# A minibinder on the helix and loops of a flavodoxin-like domain

The surface covered by the binder ran from an exposed helix face into a neighbouring cluster of loops. It belonged to the target, a flavodoxin-like domain-containing protein from Aliidiomarina. All structures and outcomes described here were computed, and none was measured.

Target sequence: MVIDILVGTTSGNTEFLADMLHEELKQRGHSVRFHDNPQLNDLPTNDGFWLICVATHGAGEVADSMLDLNDQLQQQQPSLKGVQGAILSVGDSSYDTFCQAGKDIEHVVVGLGVHLISPRFDIDMMTSSDPEQSAVNWLQSWASKLGS

Starting 73-residue binder: MTDEEKAQAILRELDAARALFAAYLKEYKRLKEEGASKGLIQQYIDDNKAISKTQVGFHKILAERYGVFPAGW

Here is the predicted structure of the unmutated complex.
């Protein structure tokens, strides 16, 4: 299956988590494209799979590397019917805006027609003892649902 | 040192840890692309995990001791 990993990170920690998922999906035999600064024009919008890995920045915004995609989705309002997806959200539970970016991007992509094959998974960097393993375990809980 | 000065020193340490993390992540990805040995790749993975835990430690001190909430992951 062709999978597009879409990364929203500020300091690279979320990108590192996304890379762990990238390696797992490749080992499972999927064709994976990795977007460290995703652009809507580079993505399939009629089919395929979007694996969104996004951190919340500051007052609840999407992290820096996903600002363009978030703006493009809202401005262009493309139909994403036929696109499947999953969302990994990274945050800090000491903020009132914990994982707000993940909630917001979920609302946007589901509103445009994306079918999420798993509930959004939130990683709290303040409490997780092994966020990398947590991300991989989450992927493993639904990856069998992916087509060849 | 005042509490403000102590918090600023920890913010500088966090900035240094973030910069080190970014450099290690960049090199890890380059080494993977070049087909480096599994042992070398694993060393860089372990280094990034350790640096990430250092970042979490600074976040906790800033939040719990000084009421400072740095952002960015």
């Amino acid at each position: 299956m062709v999978i597009d990993i879409l990364v929203g990170t500020t300091s690279g920690n979320t990108e590192f988590l996304a890379d762990m998922l990238h390696e797992e999906l490749k080992q499972r035999g999927h064709s994976v494209r990795f977007h460290d600064n995703p652009q809507l024009n580079d993505l399939p919008t009629n089919d395929g799979f979007w694996l969104i890995c996004v951190a919340t920045h500051g007052a609840g915004e999407v992290a820096d590397s996903m600002l363009d995609l978030n703006d493009q989705l809202q401005q262009q309002q493309p139909s994403l019917k036929g696109v499947q997806g999953a969302i990994l959200s990274v945050g800090d539970s000491s903020y009132d805006t914990f994982c707000q970016a993940g909630k917001d991007i979920e609302h946007v992509v589901v509103g445009l027609g994306v079918h999420l094959i798993s509930p959004r998974f939130d990683i709290d960097m303040m409490t997780s003892s092994d966020p990398e393993q947590s991300a991989v375990n989450w992927l493993q809980s639904w990856a069998s649902k992916l087509g060849s | 040192m005042t509490d403000e000065e102590k918090a600023q020193a920890i913010l500088r340490e966090l900035d240094a840890a973030r910069a080190l993390f970014a450099a290690y992540l960049k090199e890890y990805k380059r080494l993977k692309e070049e087909g480096a040995s599994k042992g070398l790749i694993q060393q860089y993975i372990d280094d990034n995990k350790a640096i990430s835990k250092t970042q979490v430690g600074f976040h906790k001190i800033l939040a719990e001791r000084y009421g400072v909430f740095p952002a960015g992951w």

Binder helices 1 and 2 flanked the target's Phe16, near its acidic Glu15, Asp19 and Glu23. Helix 2 continued toward target Met126, while the binder's tail loop ran past target Tyr95 and ended beside Asn13 and Thr14. Each step made swaps in the binder and was compared with the parent sequence, the best design up to that point.

## Lys49 to Val, Lys60 to Val

Due to lysine 49 to valine and lysine 60 to valine, the predicted interaction was severely undermined. In helix 2, Val49 kept contact with target Phe16 but not Glu132. Val60 lost lysine's packing and hydrogen bond to target Met126, and the pose shifted. Short, branched valines probably lacked the necessary reach.

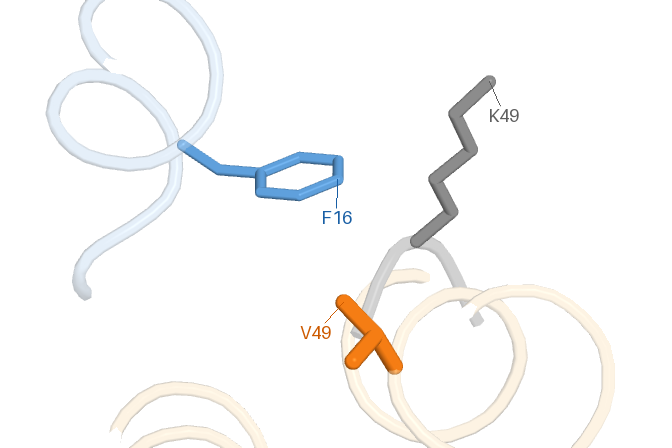
Lysine 49 to valine near target Phe16, with the old binder overlaid on the new pose, the old side chain gray, the new one orange and target residues blue. Each close-up shows one of several predicted models, with close polar atoms joined by dashes; the text goes by what most predictions agree on, which may be fewer bonds.

## Leu25 to Met, Ala71 to Pro

The model tested leucine 25 to methionine with alanine 71 to proline, and they appeared to enhance binding. In helix 1, Met25 still lay against target Glu15 and Phe16 but left Gly12. Pro71 exchanged a backbone hydrogen bond to target Tyr95 for packing against His57, and its ring may have stiffened the tail. Both swaps entered the parent sequence.

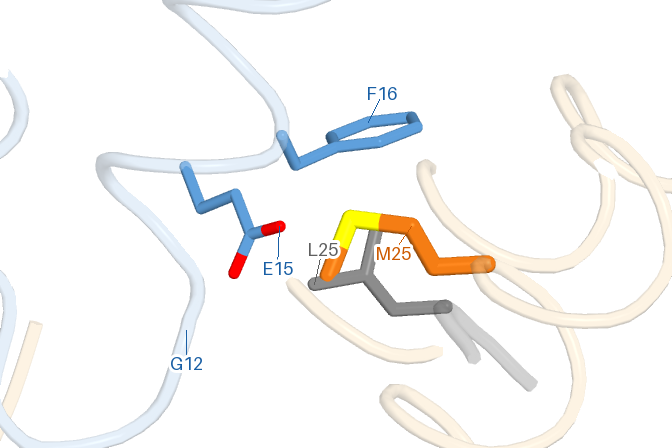
Leucine 25 to methionine, with target Gly12, Glu15 and Phe16.

## Met25 to Leu, Gly72 to Gln

Predicted binding after methionine 25 to leucine and glycine 72 to glutamine: reduced. Leu25 regained target Gly12, and Gln72 hydrogen-bonded to target Asn13, where glycine had only grazed the loops. Elsewhere, binder Arg18 left target Ser11 and binder Lys29 left target Asp19. These contacts did not clearly explain the decline.

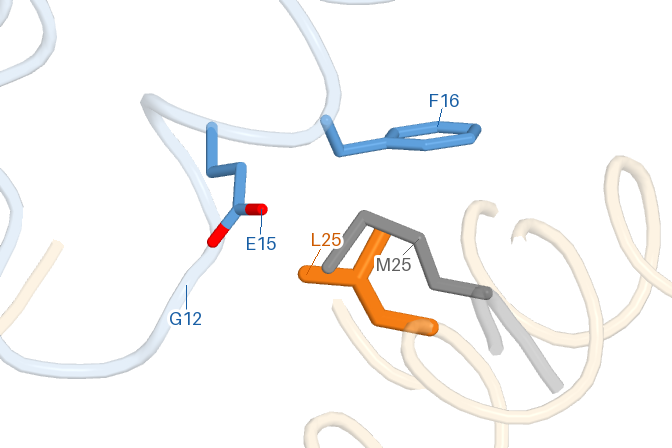
Methionine 25 to leucine beside target Gly12, Glu15 and Phe16.

## Ser52 to Arg, Gly72 to Gln

When the binder carried serine 52 to arginine and glycine 72 to glutamine, its predicted affinity fell. Replacing a barely engaged serine in helix 2, Arg52 reached target Met125 and Pro131 and formed a salt bridge with Glu132. Gln72 hydrogen-bonded to target Thr10 and Thr56. The added contacts left the result unexplained, although burying polar groups can cost more than their bonds repay.

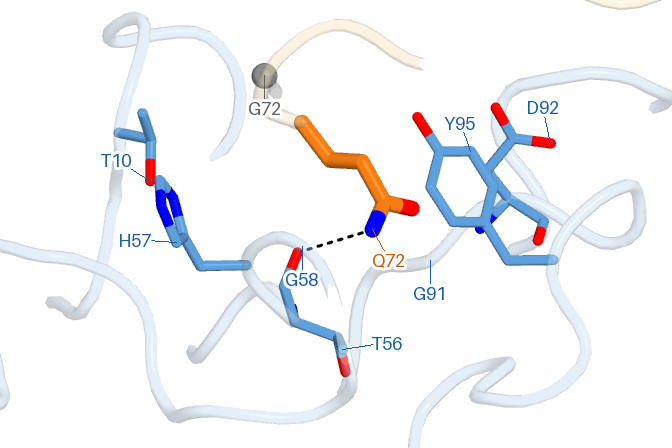
Glycine 72 to glutamine among target Thr10, Thr56, His57 and Tyr95.

## Ser52 to Arg, Trp73 to Phe

Due to serine 52 to arginine and tryptophan 73 to phenylalanine, the modelled interaction was undermined. Arg52 again paired with target Glu132. At the tail's end, Phe73 preserved the backbone hydrogen bonds but lost contact with target Val90. Its smaller ring may have filled the site less well, though either swap could have been responsible.

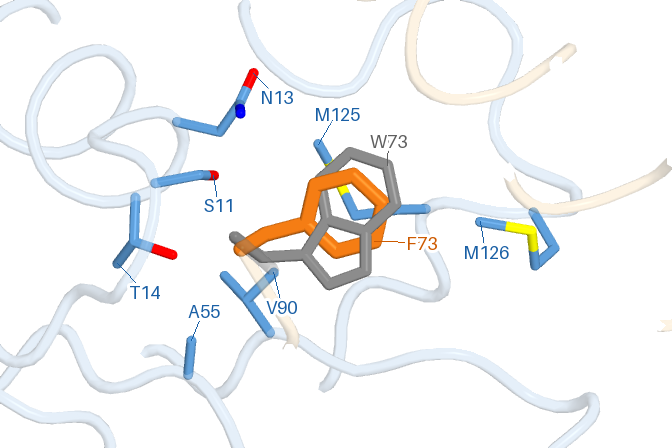
Tryptophan 73 to phenylalanine, with target Asn13, Thr14, Val90 and Met125.

## Ile45 to Val, Ser52 to Ala

Modelled next were isoleucine 45 to valine and serine 52 to alanine, which appeared to impair binding. In helix 2, Ile45 had spanned target Phe16 and Met20, whereas Val45 reached only Phe16. Ala52, like serine, hardly met the target. Reduced hydrophobic coverage was a plausible cause.

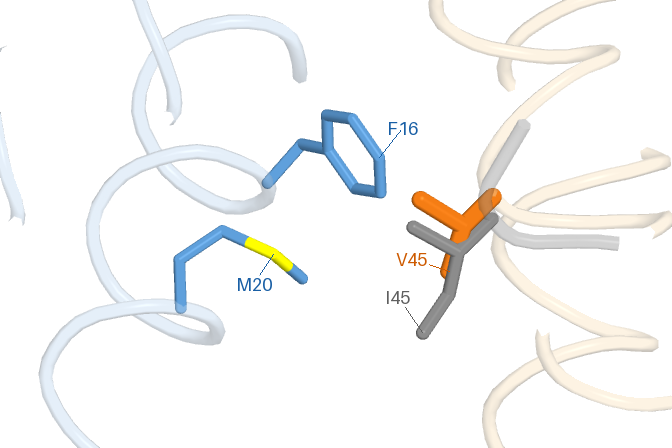
Isoleucine 45 to valine beside target Phe16 and Met20.

## Asn48 to Phe, Lys49 to Met

Predicted binding after asparagine 48 to phenylalanine and lysine 49 to methionine: sharply reduced. Both helix 2 positions kept their partners, but binder Tyr28 lost its packing against target Phe16. The added ring may have crowded that spot, and methionine removed a positive charge beside target Glu132.

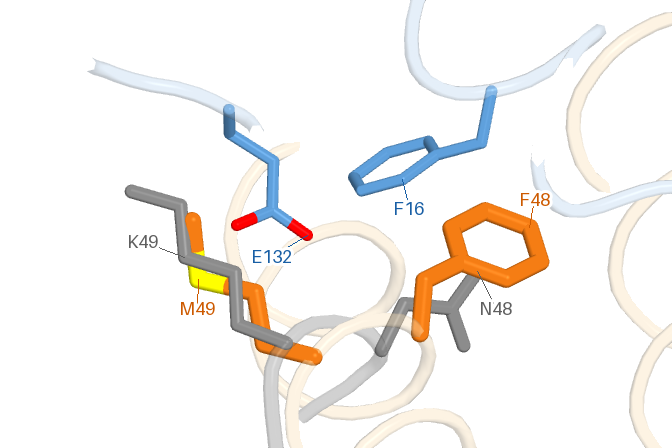
Asparagine 48 to phenylalanine and lysine 49 to methionine, with target Phe16 and Glu132.

## Lys32 to Leu, Lys53 to Arg

With lysine 32 to leucine and lysine 53 to arginine, the binder's computed affinity fell. In helix 1, Leu32 still touched target Glu23 but forfeited the salt bridges to it and Asp19. In helix 2, Arg53 turned a glancing contact into salt bridges with target Asp130 and Glu132. The new pairs apparently could not replace the old.

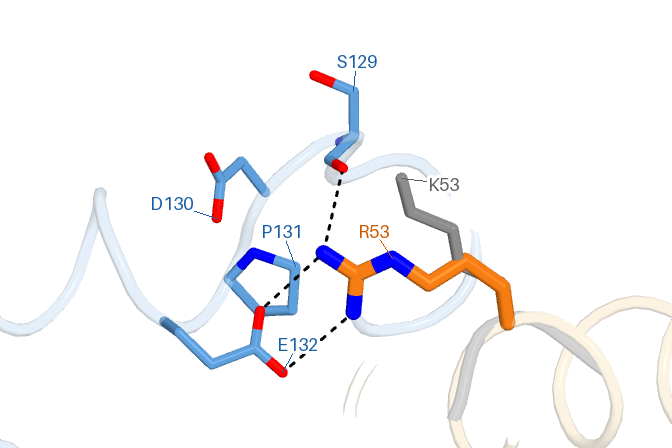
Lysine 53 to arginine near target Ser129, Asp130, Pro131 and Glu132.

## Pro71 to Lys, Trp73 to Tyr

Due to proline 71 to lysine and tryptophan 73 to tyrosine, the predicted interaction was badly undermined. Lys71 stayed against target His57 and added a salt bridge to Asp64. Tyr73 gained a hydrogen bond to target Asp92 but lost the backbone bond to Ser11. Tail rigidity and ring shape may have mattered more than the extra polar contacts.

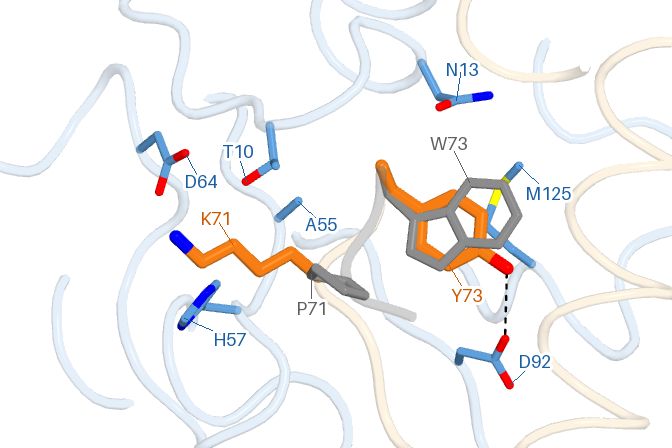
Proline 71 to lysine and tryptophan 73 to tyrosine, with target His57, Asp64, Asp92 and Met125.

## Met25 to Arg, Phe69 to Leu

Methionine 25 to arginine and phenylalanine 69 to leucine appeared, when modelled, to impair binding greatly. Arg25 formed a salt bridge with target Glu15, but binder Tyr28 and Lys32 lost their polar bonds to target Asp19. In the tail, Leu69 still touched target Tyr95 but lost Ser94 and the backbone hydrogen bond to Tyr95. Either disturbance could have contributed.

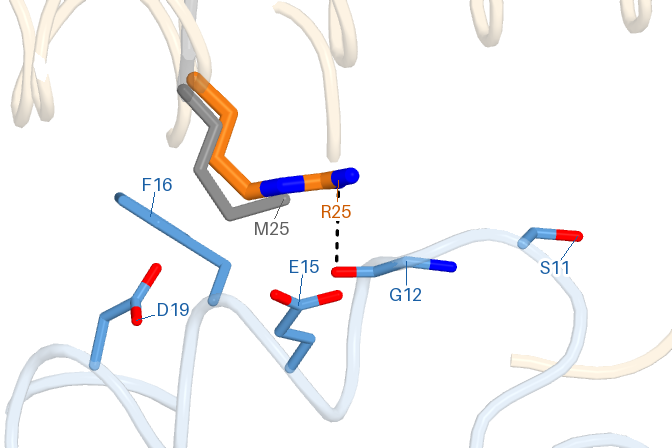
Methionine 25 to arginine beside target Gly12, Glu15, Phe16 and Asp19.

## Phe21 to Tyr, Asn48 to Leu

Predicted binding after phenylalanine 21 to tyrosine and asparagine 48 to leucine: essentially unchanged. In helix 1, Tyr21 remained against target Gly12 and Asn13 but left Phe16, which Leu48 contacted as asparagine had. Both seemed tolerated, unless their effects cancelled. The parent sequence stayed as it was.

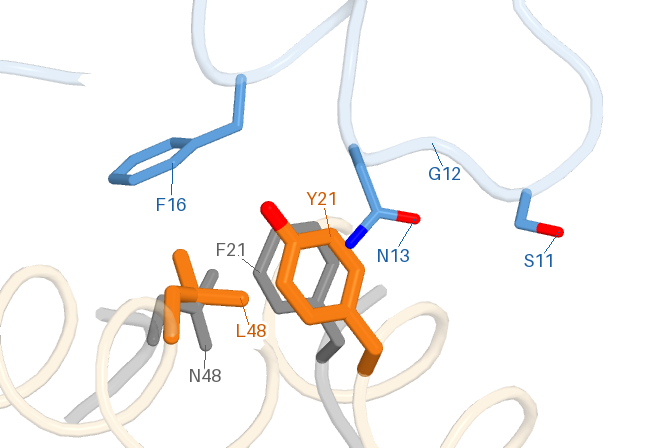
Phenylalanine 21 to tyrosine and asparagine 48 to leucine, with target Gly12, Asn13 and Phe16.

## Ser52 to Tyr, Gln55 to Asn

When the binder carried serine 52 to tyrosine and glutamine 55 to asparagine, its predicted affinity fell steeply. Tyr52 reached target Met125 and Pro131 and hydrogen-bonded to the backbone of Ser128 and Ser129. Further along helix 2, Asn55 lost glutamine's hydrogen bond to target Asn13. The shorter amide probably fell short, and tyrosine's bulk may also have cost something.

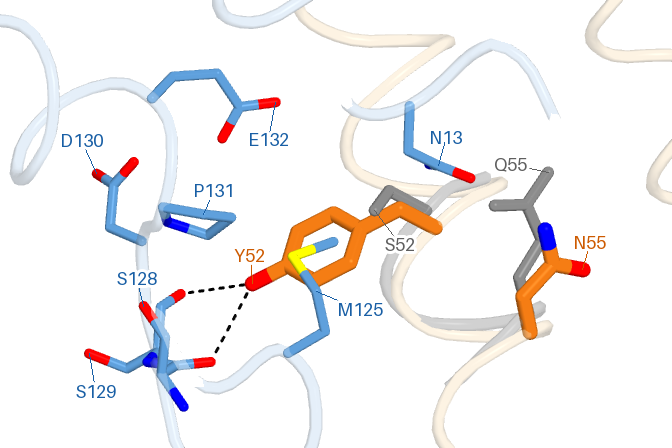
Serine 52 to tyrosine and glutamine 55 to asparagine, with target Asn13, Met125, Ser128 and Ser129.

## Asn48 to Ile, Gly72 to His

Due to asparagine 48 to isoleucine and glycine 72 to histidine, the predicted interaction was reinforced. Ile48 gave target Phe16 a nonpolar neighbour, plausibly a better match than an amide. His72, replacing a scarcely engaged glycine, rested against target Ser11 and hydrogen-bonded to Asn13. Neither swap could be credited alone, and both joined the parent sequence.

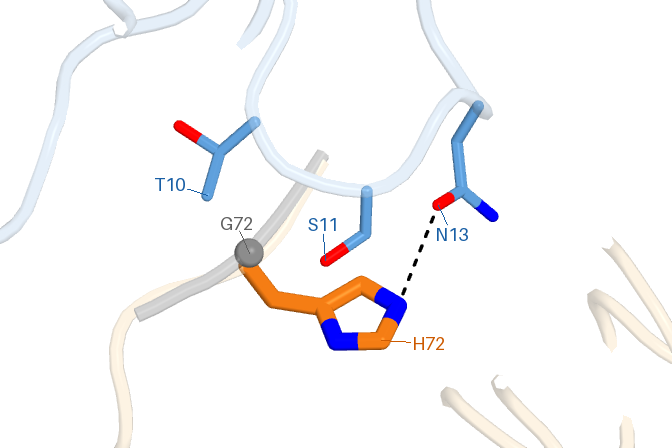
Glycine 72 to histidine near target Thr10, Ser11 and Asn13.

## Phe21 to Thr, Phe69 to Leu

The model took phenylalanine 21 to threonine with phenylalanine 69 to leucine, and binding appeared heavily impaired. Thr21 only brushed target Gly12 and Asn13, which the ring had covered. Leu69 again lost target Ser94 and the hydrogen bond to Tyr95. Flat aromatic faces probably suited these loop surfaces better.

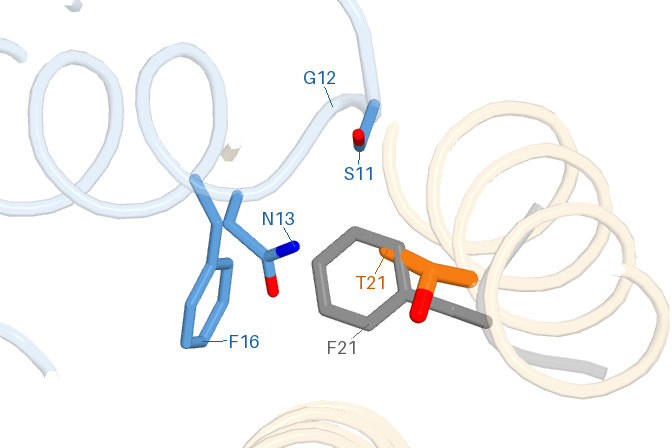
Phenylalanine 21 to threonine beside target Ser11, Gly12, Asn13 and Phe16.

## Ile48 to Leu, Trp73 to Phe

Predicted binding after isoleucine 48 to leucine and tryptophan 73 to phenylalanine: reduced. Leu48 stayed against target Phe16, but binder Tyr28 and Ile45 lost contact with that ring. Phe73 gave up a backbone hydrogen bond to target Asn13. This time it touched target Val90, so missing that residue could not be a general explanation for phenylalanine's showing.

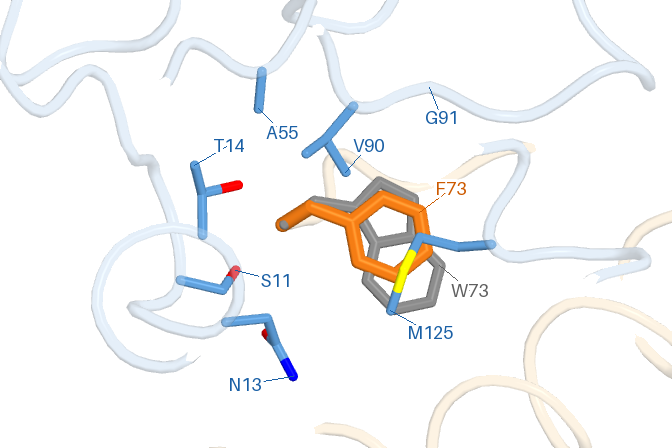
Tryptophan 73 to phenylalanine among target Asn13, Thr14, Val90 and Met125.

## His72 to Gly, Trp73 to Pro

With histidine 72 to glycine and tryptophan 73 to proline, the binder's computed affinity dropped sharply. Gly72 made a backbone bond to target Ser11 but lost histidine's bond to Asn13. Pro73 still touched target Met125, yet lost the backbone bonds to Asn13 and Thr14. Proline's constrained geometry may have misaligned the chain's end.

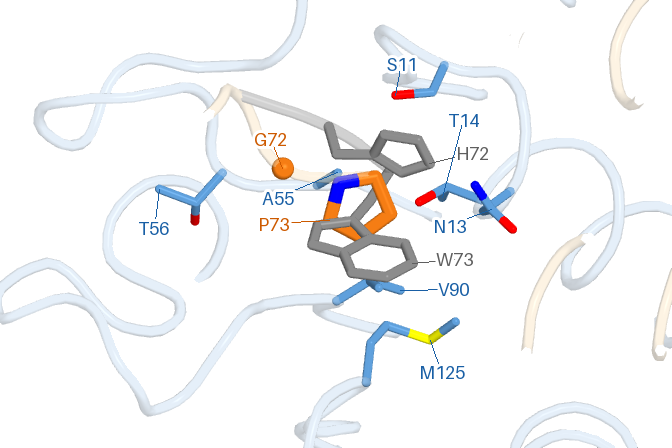
Histidine 72 to glycine and tryptophan 73 to proline, with target Ser11, Asn13, Thr14 and Met125.

## Pro70 to Trp, Trp73 to His

Due to proline 70 to tryptophan and tryptophan 73 to histidine, the modelled interaction was undermined. Trp70 merely preserved the backbone bond to target Tyr95. His73 kept its backbone bonds but traded packing against target Asn13 for Val90. Binder Pro71 and His72 also changed partners, suggesting that the tail had settled less favorably.

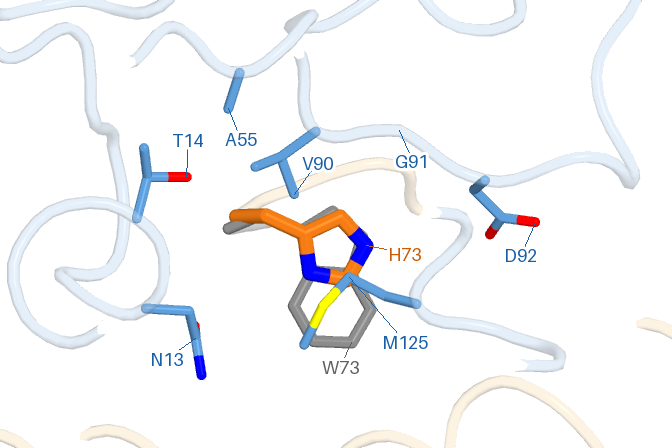
Tryptophan 73 to histidine beside target Asn13, Thr14, Val90 and Met125.

## Met25 to Leu, His72 to Gln

Modelled together, methionine 25 to leucine and histidine 72 to glutamine appeared to leave binding about the same. Leu25 matched methionine's contacts with target Glu15 and Phe16, while Gln72 hydrogen-bonded to target Ser11 and Asn13. The same two residues had fared worse on an earlier parent, so context apparently mattered. The parent sequence was retained.

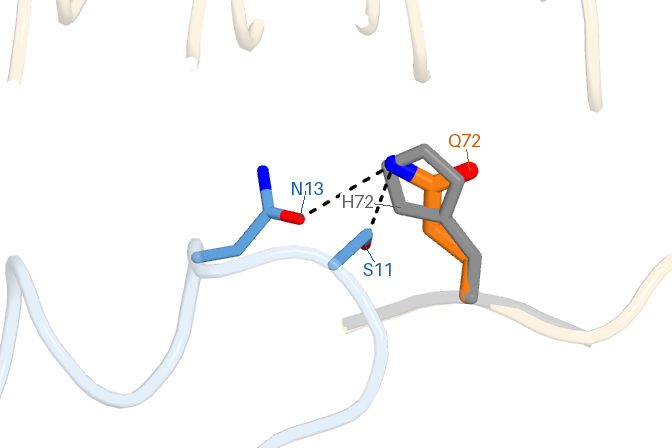
Histidine 72 to glutamine, with target Ser11 and Asn13.

## The resulting design

The best design carried leucine 25 to methionine, asparagine 48 to isoleucine, alanine 71 to proline and glycine 72 to histidine. It was predicted to bind better than the start, with a confidently modelled interface.

Final sequence: MTDEEKAQAILRELDAARALFAAYMKEYKRLKEEGASKGLIQQYIDDIKAISKTQVGFHKILAERYGVFPPHW

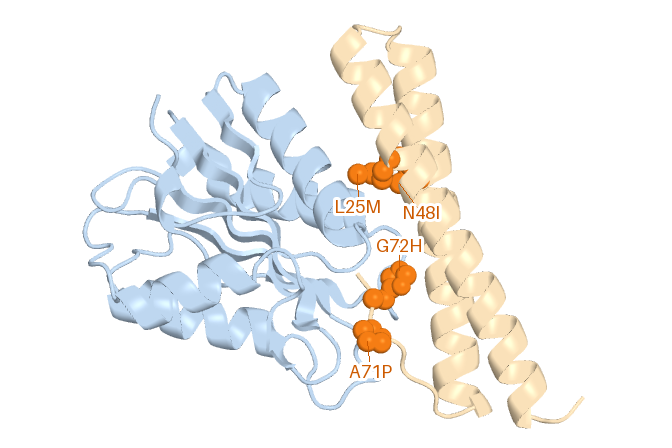
The whole final complex, with the target pale blue, the binder pale orange and side chains that differ from the start as orange spheres.

## What the predictions favored on this target

Because swaps came in pairs, these preferences were inferences. Around target Phe16, the predictions favored binder Tyr28, methionine or leucine at 25, and isoleucine at 45 and 48. The acidic border suited lysines: binder Lys29 by target Glu15, Lys32 by Asp19 and Glu23, and Lys49 by Asp130 and Glu132. Long polar side chains, binder Gln55 and Lys60, reached target Asn13 and Met126.

Against the target's loops, the predictions favored aromatic rings at binder positions 21 and 69, prolines at 70 and 71, and histidine at 72, with glutamine tolerated once Ile48 was present. Binder Trp73 lay against target Asn13 and Met125, its backbone bonded to Thr9, Asn13 and Thr14, and every design that replaced it fared worse.

The changes to avoid were shortening side chains that spanned the interface, neutralizing the contacting lysines, and placing large residues at binder position 52 or phenylalanine at 48. New salt bridges and hydrogen bonds often accompanied weaker predicted binding, so the predictions favored preserving the fit around target Phe16 and along the binder's tail over simply adding contacts.